Scientist: The target is a bacterial allene oxide cyclase barrel-like domain-containing protein: MANETLQTPAQGQICRSMAGLGNYNYAADGRSGVAALAGNLRGGVHFRQIGEFRDLGDGRLEGEFEHMFVTEDGSTLRTRDKSWGVAVPGTDYIVGGAAYTVVEGTGEFQDFKGTFRSWGTFAPKEGKAILRYEGQICRPD

The starting nanobody, numbered sequentially along its chain, is: EVQLVESGGGLVQTGDSLRLSCAASGSTSLLLIMAWFRQAPGKQRELVARVILESYAYYADFAKVRFTISRDTAKQTVYLQMSSLRPEDTAVYYCAVQSKGKLYWGQGTQVTVSS

Where does it sit?

Colleague: Against a target strand bearing Phe53, Arg54 and Asp55, with hydrophobic Leu61 and Ile94 nearby and loops around Gly30 and Asp92. Nothing here has been made or tested; structures and binding effects alike are predictions.

Scientist: Take L32I+Y58S+Q98S+K100N. Binder Leu32 rests on target Asp55 and Leu61, and Tyr58 on target Arg31, while Gln98 and Lys100 hydrogen-bond to that strand's backbone. Is this likely to strengthen binding?

Colleague: No, it probably weakens it greatly. No reliable pose emerges, perhaps because several anchors change at once.

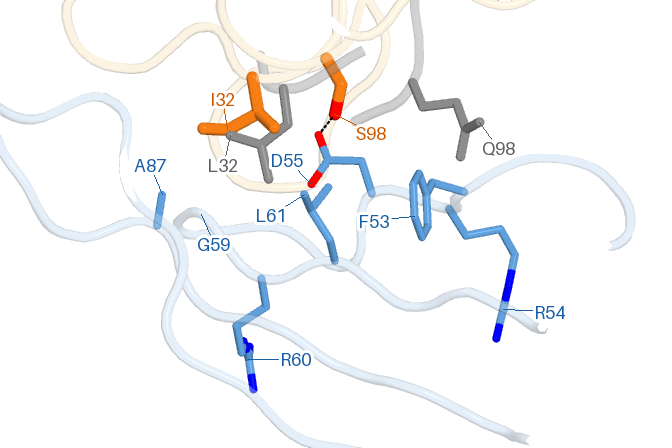
L32I and Q98S near target Phe53, Asp55 and Leu61, with old side chains gray, new ones orange and target residues blue. In every panel, a dashed line is a polar contact in that particular model; the text follows the consensus of the predictions, so the two can differ.

Scientist: Could I52L+Y58K+Q98D cost the binder some grip? Its Ile52 touches target Phe53, Tyr58 meets target Arg31, and Gln98 bonds to the strand.

Colleague: Yes, the predicted grip loosens sharply, and the placement is uncertain. An aspartate at binder position 98 might be repelled by target Asp55.

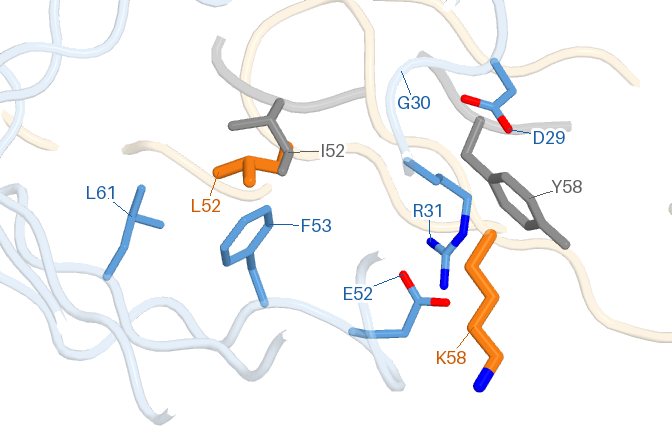
I52L and Y58K near target Asp29, Arg31 and Phe53.

Scientist: Is I52L+A57T+Y58K+Q98D worth pursuing? The extra edit replaces binder Ala57, which only grazes target Ala28 to Gly30.

Colleague: No, it is predicted to bind far worse, again without a trustworthy pose. Threonine evidently cannot rescue the other edits.

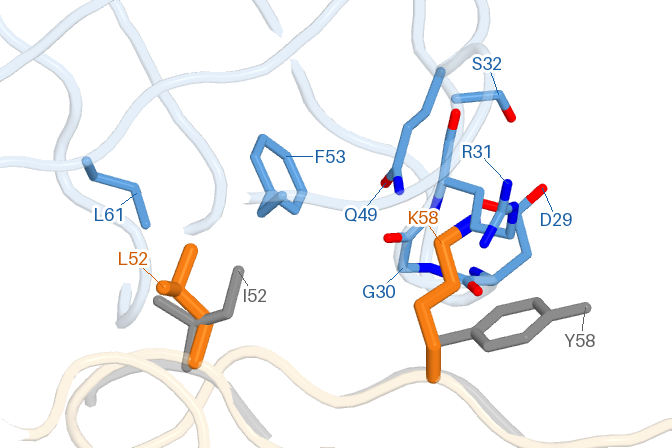
I52L and Y58K, laid onto the baseline pose, near target Gly30, Arg31 and Phe53.

Scientist: Is R50I+S55L likely to strengthen binding? Binder Arg50 hydrogen-bonds to target Gly30 and Gln49 and leans on Phe53; binder Ser55 brushes target Pro124 and Lys125.

Colleague: No, it probably weakens it severely. The pose is unresolved, and losing two polar side chains may be responsible.

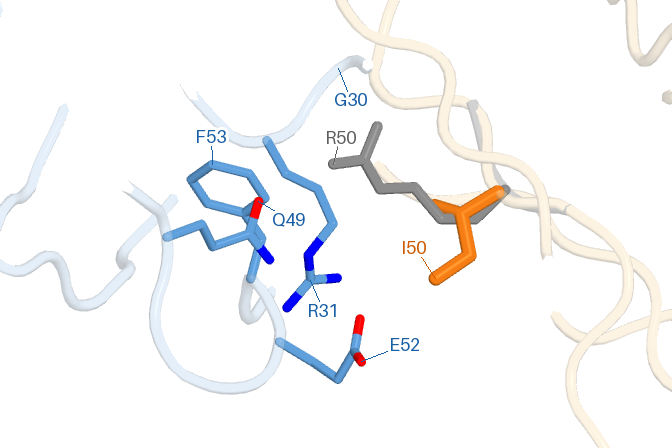
R50I, laid onto the baseline pose, near target Gly30, Gln49 and Phe53.

Scientist: Could I52M+Q98N+S99R cost some grip? Binder Ile52 sits on target Phe53, Gln98 bonds to the strand, and Ser99 hardly reaches target Asp55.

Colleague: No, the predicted grip tightens, and this becomes the baseline. Binder Arg99 forms a salt bridge with target Asp55, and Met52 reaches both target Phe53 and Leu61. Binder Leu32 and Leu53 also pick up target Ala87. Charge pairing and extra packing plausibly outweigh the hydrogen bonds lost at binder positions 50 and 98.

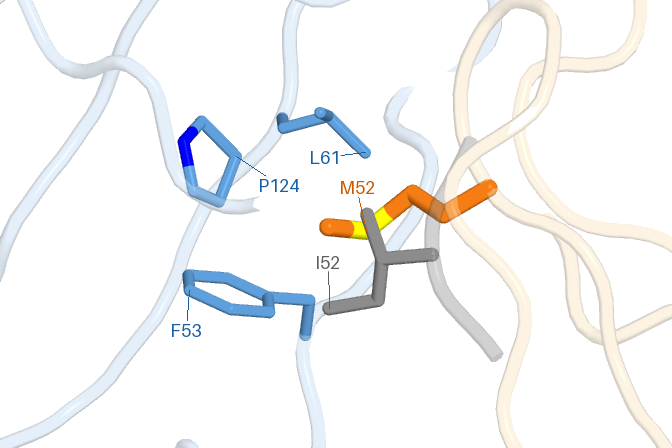
I52M near target Phe53, Leu61 and Pro124.

Scientist: Is L31G+Y58K worth pursuing? Binder Leu31 skims target Asp55, and Tyr58 now has no stable contact.

Colleague: Yes, it is predicted to bind better, so both edits join the baseline. Binder Lys58 hydrogen-bonds to the backbone of target Asp29, and Gly31 remains peripheral. Binder Leu53 gains target Pro124, though Met52 leaves target Leu61. The new bond may help, but Y58K also appears in two failed candidates, so context seems to matter.

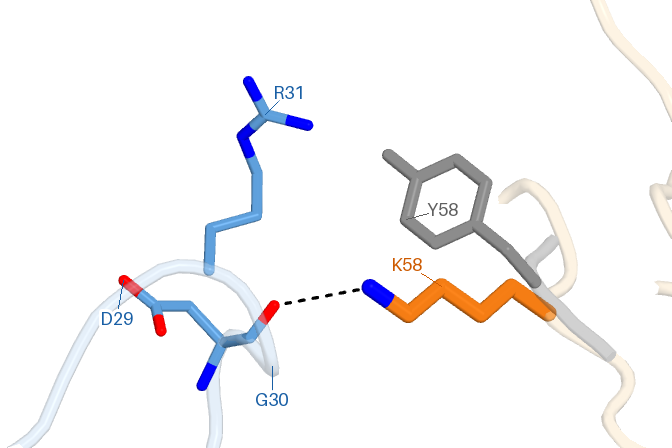
Y58K near target Asp29, Gly30 and Arg31.

Scientist: Is L53Y+E54T likely to strengthen binding? Binder Leu53 nestles among target Ala87, Asp92, Ile94 and Pro124. Binder Glu54 lies on target Gly90 and Thr91, its backbone bonded to Asp92.

Colleague: No, it probably weakens it substantially. Tyrosine trades target Ala87 for Leu61, and threonine swaps the loop packing for a hydrogen bond to target Thr91. The ring may fit less well, though these contacts hardly explain such a drop.

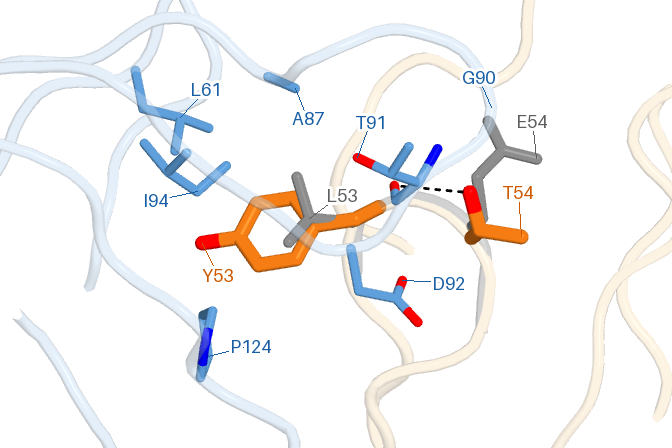
L53Y and E54T near target Leu61, Thr91, Asp92 and Ile94.

Scientist: Could L32S+I33L+M52K+K100D cost some grip? Binder Leu32, Ile33 and Met52 together cover target Phe53 and Leu61; Lys100 pairs backbones with target Asp55.

Colleague: Yes, the modelled grip loosens drastically, leaving no dependable pose. Serine and lysine probably suit that hydrophobic patch poorly, and the new aspartate would lie near target Asp55.

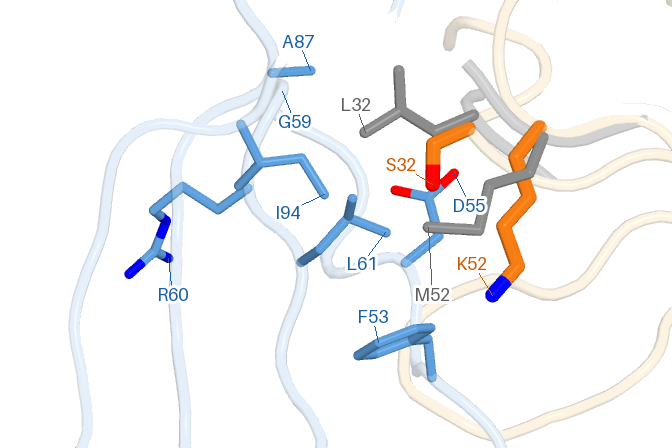
L32S and M52K, laid onto the baseline pose, near target Phe53, Asp55 and Leu61.

Scientist: Is G31T+R99Q+K100Y+G101R worth pursuing? Binder Arg99 and Lys100 hold target Asp55, while Gly31 and Gly101 just brush the strand.

Colleague: No, predicted binding is far worse, with no convincing placement. Glutamine cannot make the salt bridge, and arginine at binder position 101 might crowd or repel target Arg54.

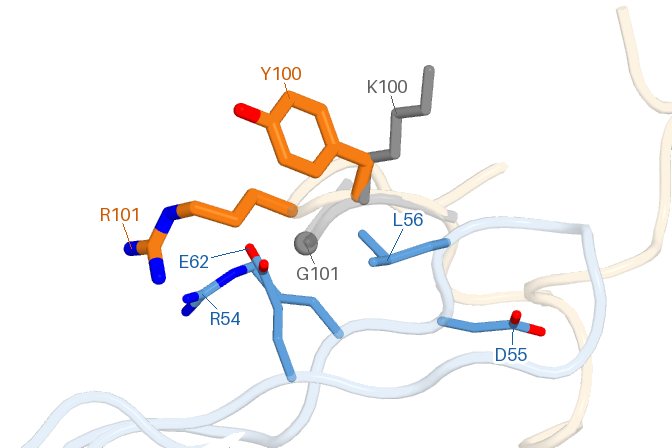
K100Y and G101R, laid onto the baseline pose, near target Arg54, Asp55 and Leu56.

Scientist: Is T28S+E54K+R99G+K102R likely to strengthen binding? Binder Thr28 and Lys102 make no lasting contact, Glu54 lies on the target's Asp92 loop, and Arg99 pairs with target Asp55.

Colleague: No, it probably weakens it greatly. The pose shifts. Binder Lys54 keeps the loop contacts and adds a backbone bond to target Thr91, but Gly99 scarcely reaches target Asp55. The missing salt bridge is a likely contributor.

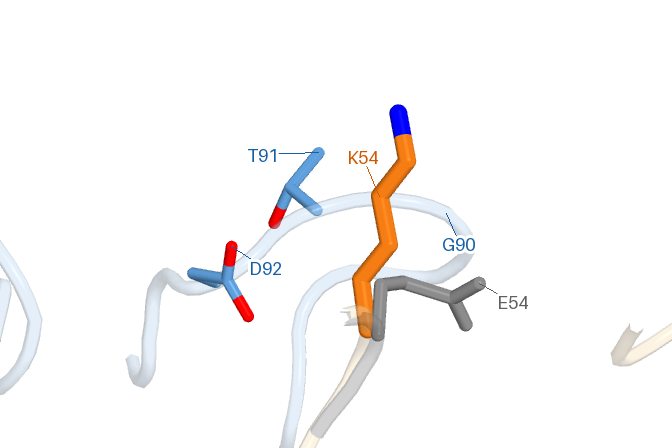
E54K near target Gly90, Thr91 and Asp92.

Scientist: Could I33M+E54D cost some grip? Binder Ile33 presses on target Phe53, Asp55 and Leu61, and Glu54 on target Gly90 and Thr91.

Colleague: Yes, the expected grip loosens markedly, and no pose is reliable. Both edits look mild, but methionine may fit differently from branched isoleucine, and the shorter acid may hold its charge nearer target Asp92.

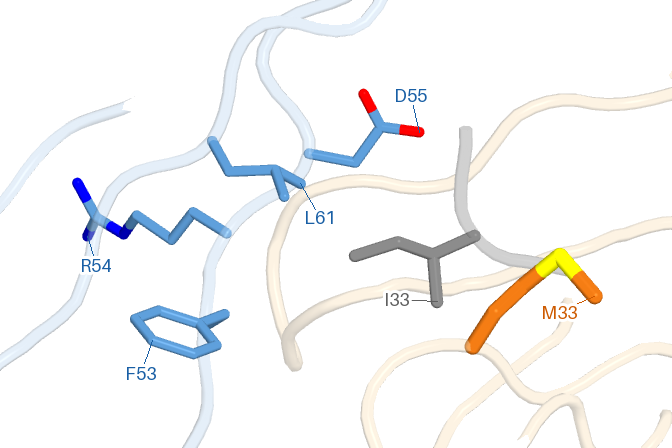
I33M near target Phe53, Arg54, Asp55 and Leu61.

Scientist: Is L53I+R99S worth pursuing? Binder Leu53 spans target Ala87, Asp92, Ile94 and Pro124, and Arg99 bridges to target Asp55.

Colleague: No, it is predicted to bind much worse. Isoleucine keeps only target Asp92 and Ile94, and serine gives up the salt bridge. Either loss could matter.

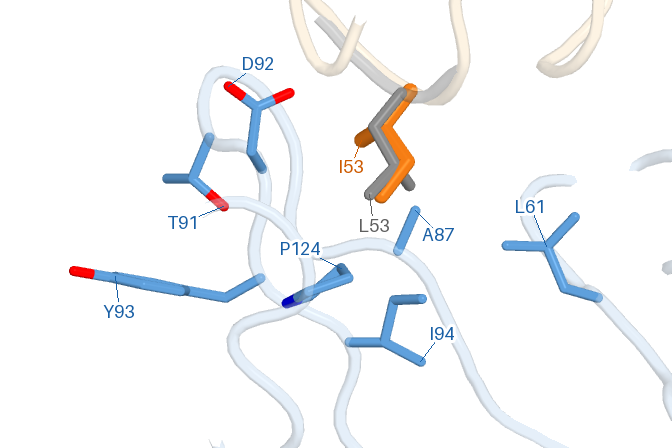
L53I near target Ala87, Asp92, Ile94 and Pro124.

Scientist: Is L53G+K58S+N98Q likely to strengthen binding? Binder Leu53 occupies that same patch, while Lys58 and Asn98 now bond to the backbones of target Asp29 and Asp55, respectively.

Colleague: No, it probably weakens it severely, and the placement is doubtful. Glycine offers no side chain to pack, and serine is probably too short to replace lysine.

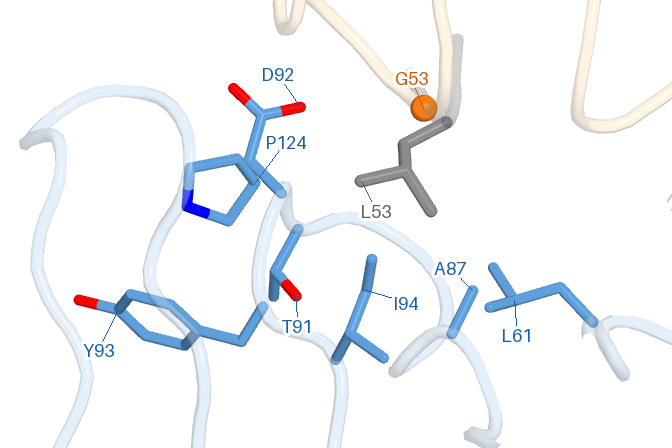
L53G near target Ala87, Asp92, Ile94 and Pro124.

Scientist: Could L32V+L53H+E54G+S55P cost some grip? Binder Leu32 and Leu53 share target Ala87, Glu54 lies on the Asp92 loop, and Ser55 now hydrogen-bonds to target Asp92 and Lys125.

Colleague: Yes, the predicted grip loosens sharply, without a credible pose. Proline lacks both serine's hydroxyl and its backbone NH, and the other edits probably reduce hydrophobic packing.

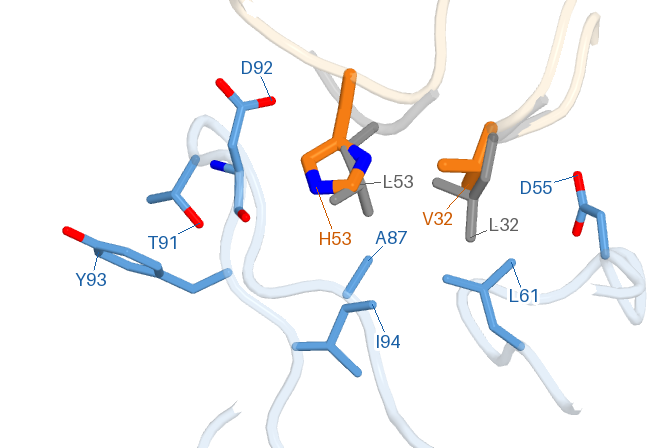
L53H and L32V, laid onto the baseline pose, near target Leu61, Ala87 and Asp92.

Scientist: Is T28S+E54I+K100Y+L103D worth pursuing? Binder Thr28 and Leu103 have no consistent contact, Glu54 lies on the Asp92 loop, and Lys100 touches target Leu56 and pairs backbones with Asp55.

Colleague: Yes, it is predicted to bind better and becomes the baseline. Binder Ile54 keeps the loop contacts, and Tyr100 keeps the backbone bond while resting on target Gly57. Binder Gly101 gains a backbone bond to target Asp55, and Arg50 a salt bridge with target Glu52. Removing an acid beside target Asp92 may help, but threonine, lysine and glycine remove it too in failed candidates. No edit earns the credit alone.

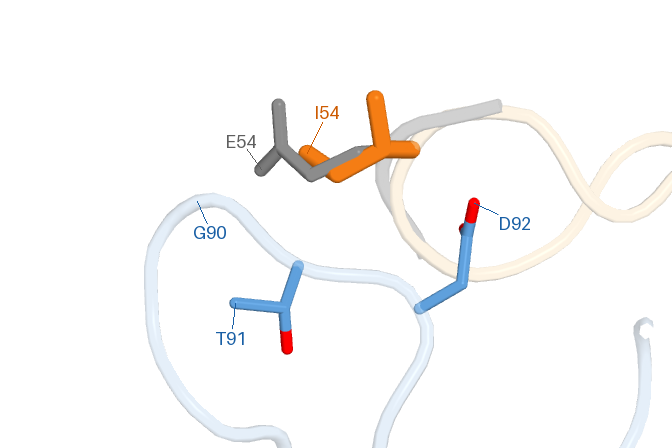
E54I near target Gly90, Thr91 and Asp92.

Scientist: Which design is best overall?

Colleague: That one, carrying T28S+L31G+I52M+E54I+Y58K+Q98N+S99R+K100Y+L103D. It has a confidently modelled interface and is predicted to bind far better than the start: EVQLVESGGGLVQTGDSLRLSCAASGSSSLGLIMAWFRQAPGKQRELVARVMLISYAKYADFAKVRFTISRDTAKQTVYLQMSSLRPEDTAVYYCAVNRYGKDYWGQGTQVTVSS

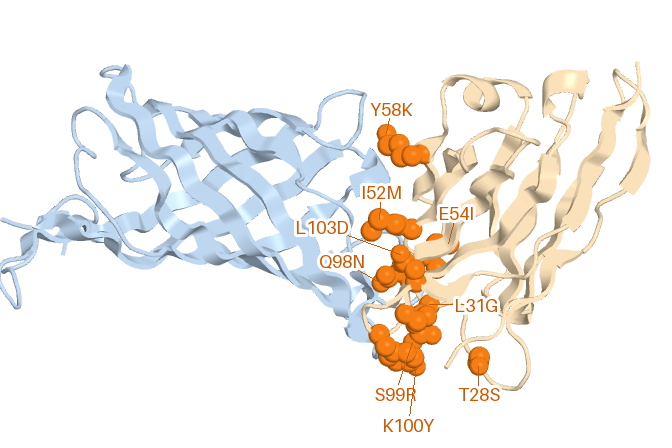
The final complex, with the target pale blue, the binder pale orange and side chains that differ from the start as orange spheres.

Scientist: What does this target want from a binder?

Colleague: The predictions favor surrounding target Asp55 with a salt bridge from binder Arg99 and backbone bonds from Leu32, Tyr100 and Gly101. They favor hydrophobic Leu32, Ile33 and Met52 over the target's Phe53 and Leu61 patch, and binder Leu53 against target Ile94 and Pro124. At the target's Asp92 loop, they favor binder Ile54 for packing and a small, polar Ser55 for hydrogen bonds. Binder Arg50 and Lys58 add polar contacts with target Glu52 and the backbone of Ala28.

They argue against replacing binder Arg99, reshaping Leu32, Ile33 or Leu53, or putting acids at binder positions 98 and 100, beside target Asp55. Since the edits always come in groups, each preference remains an inference.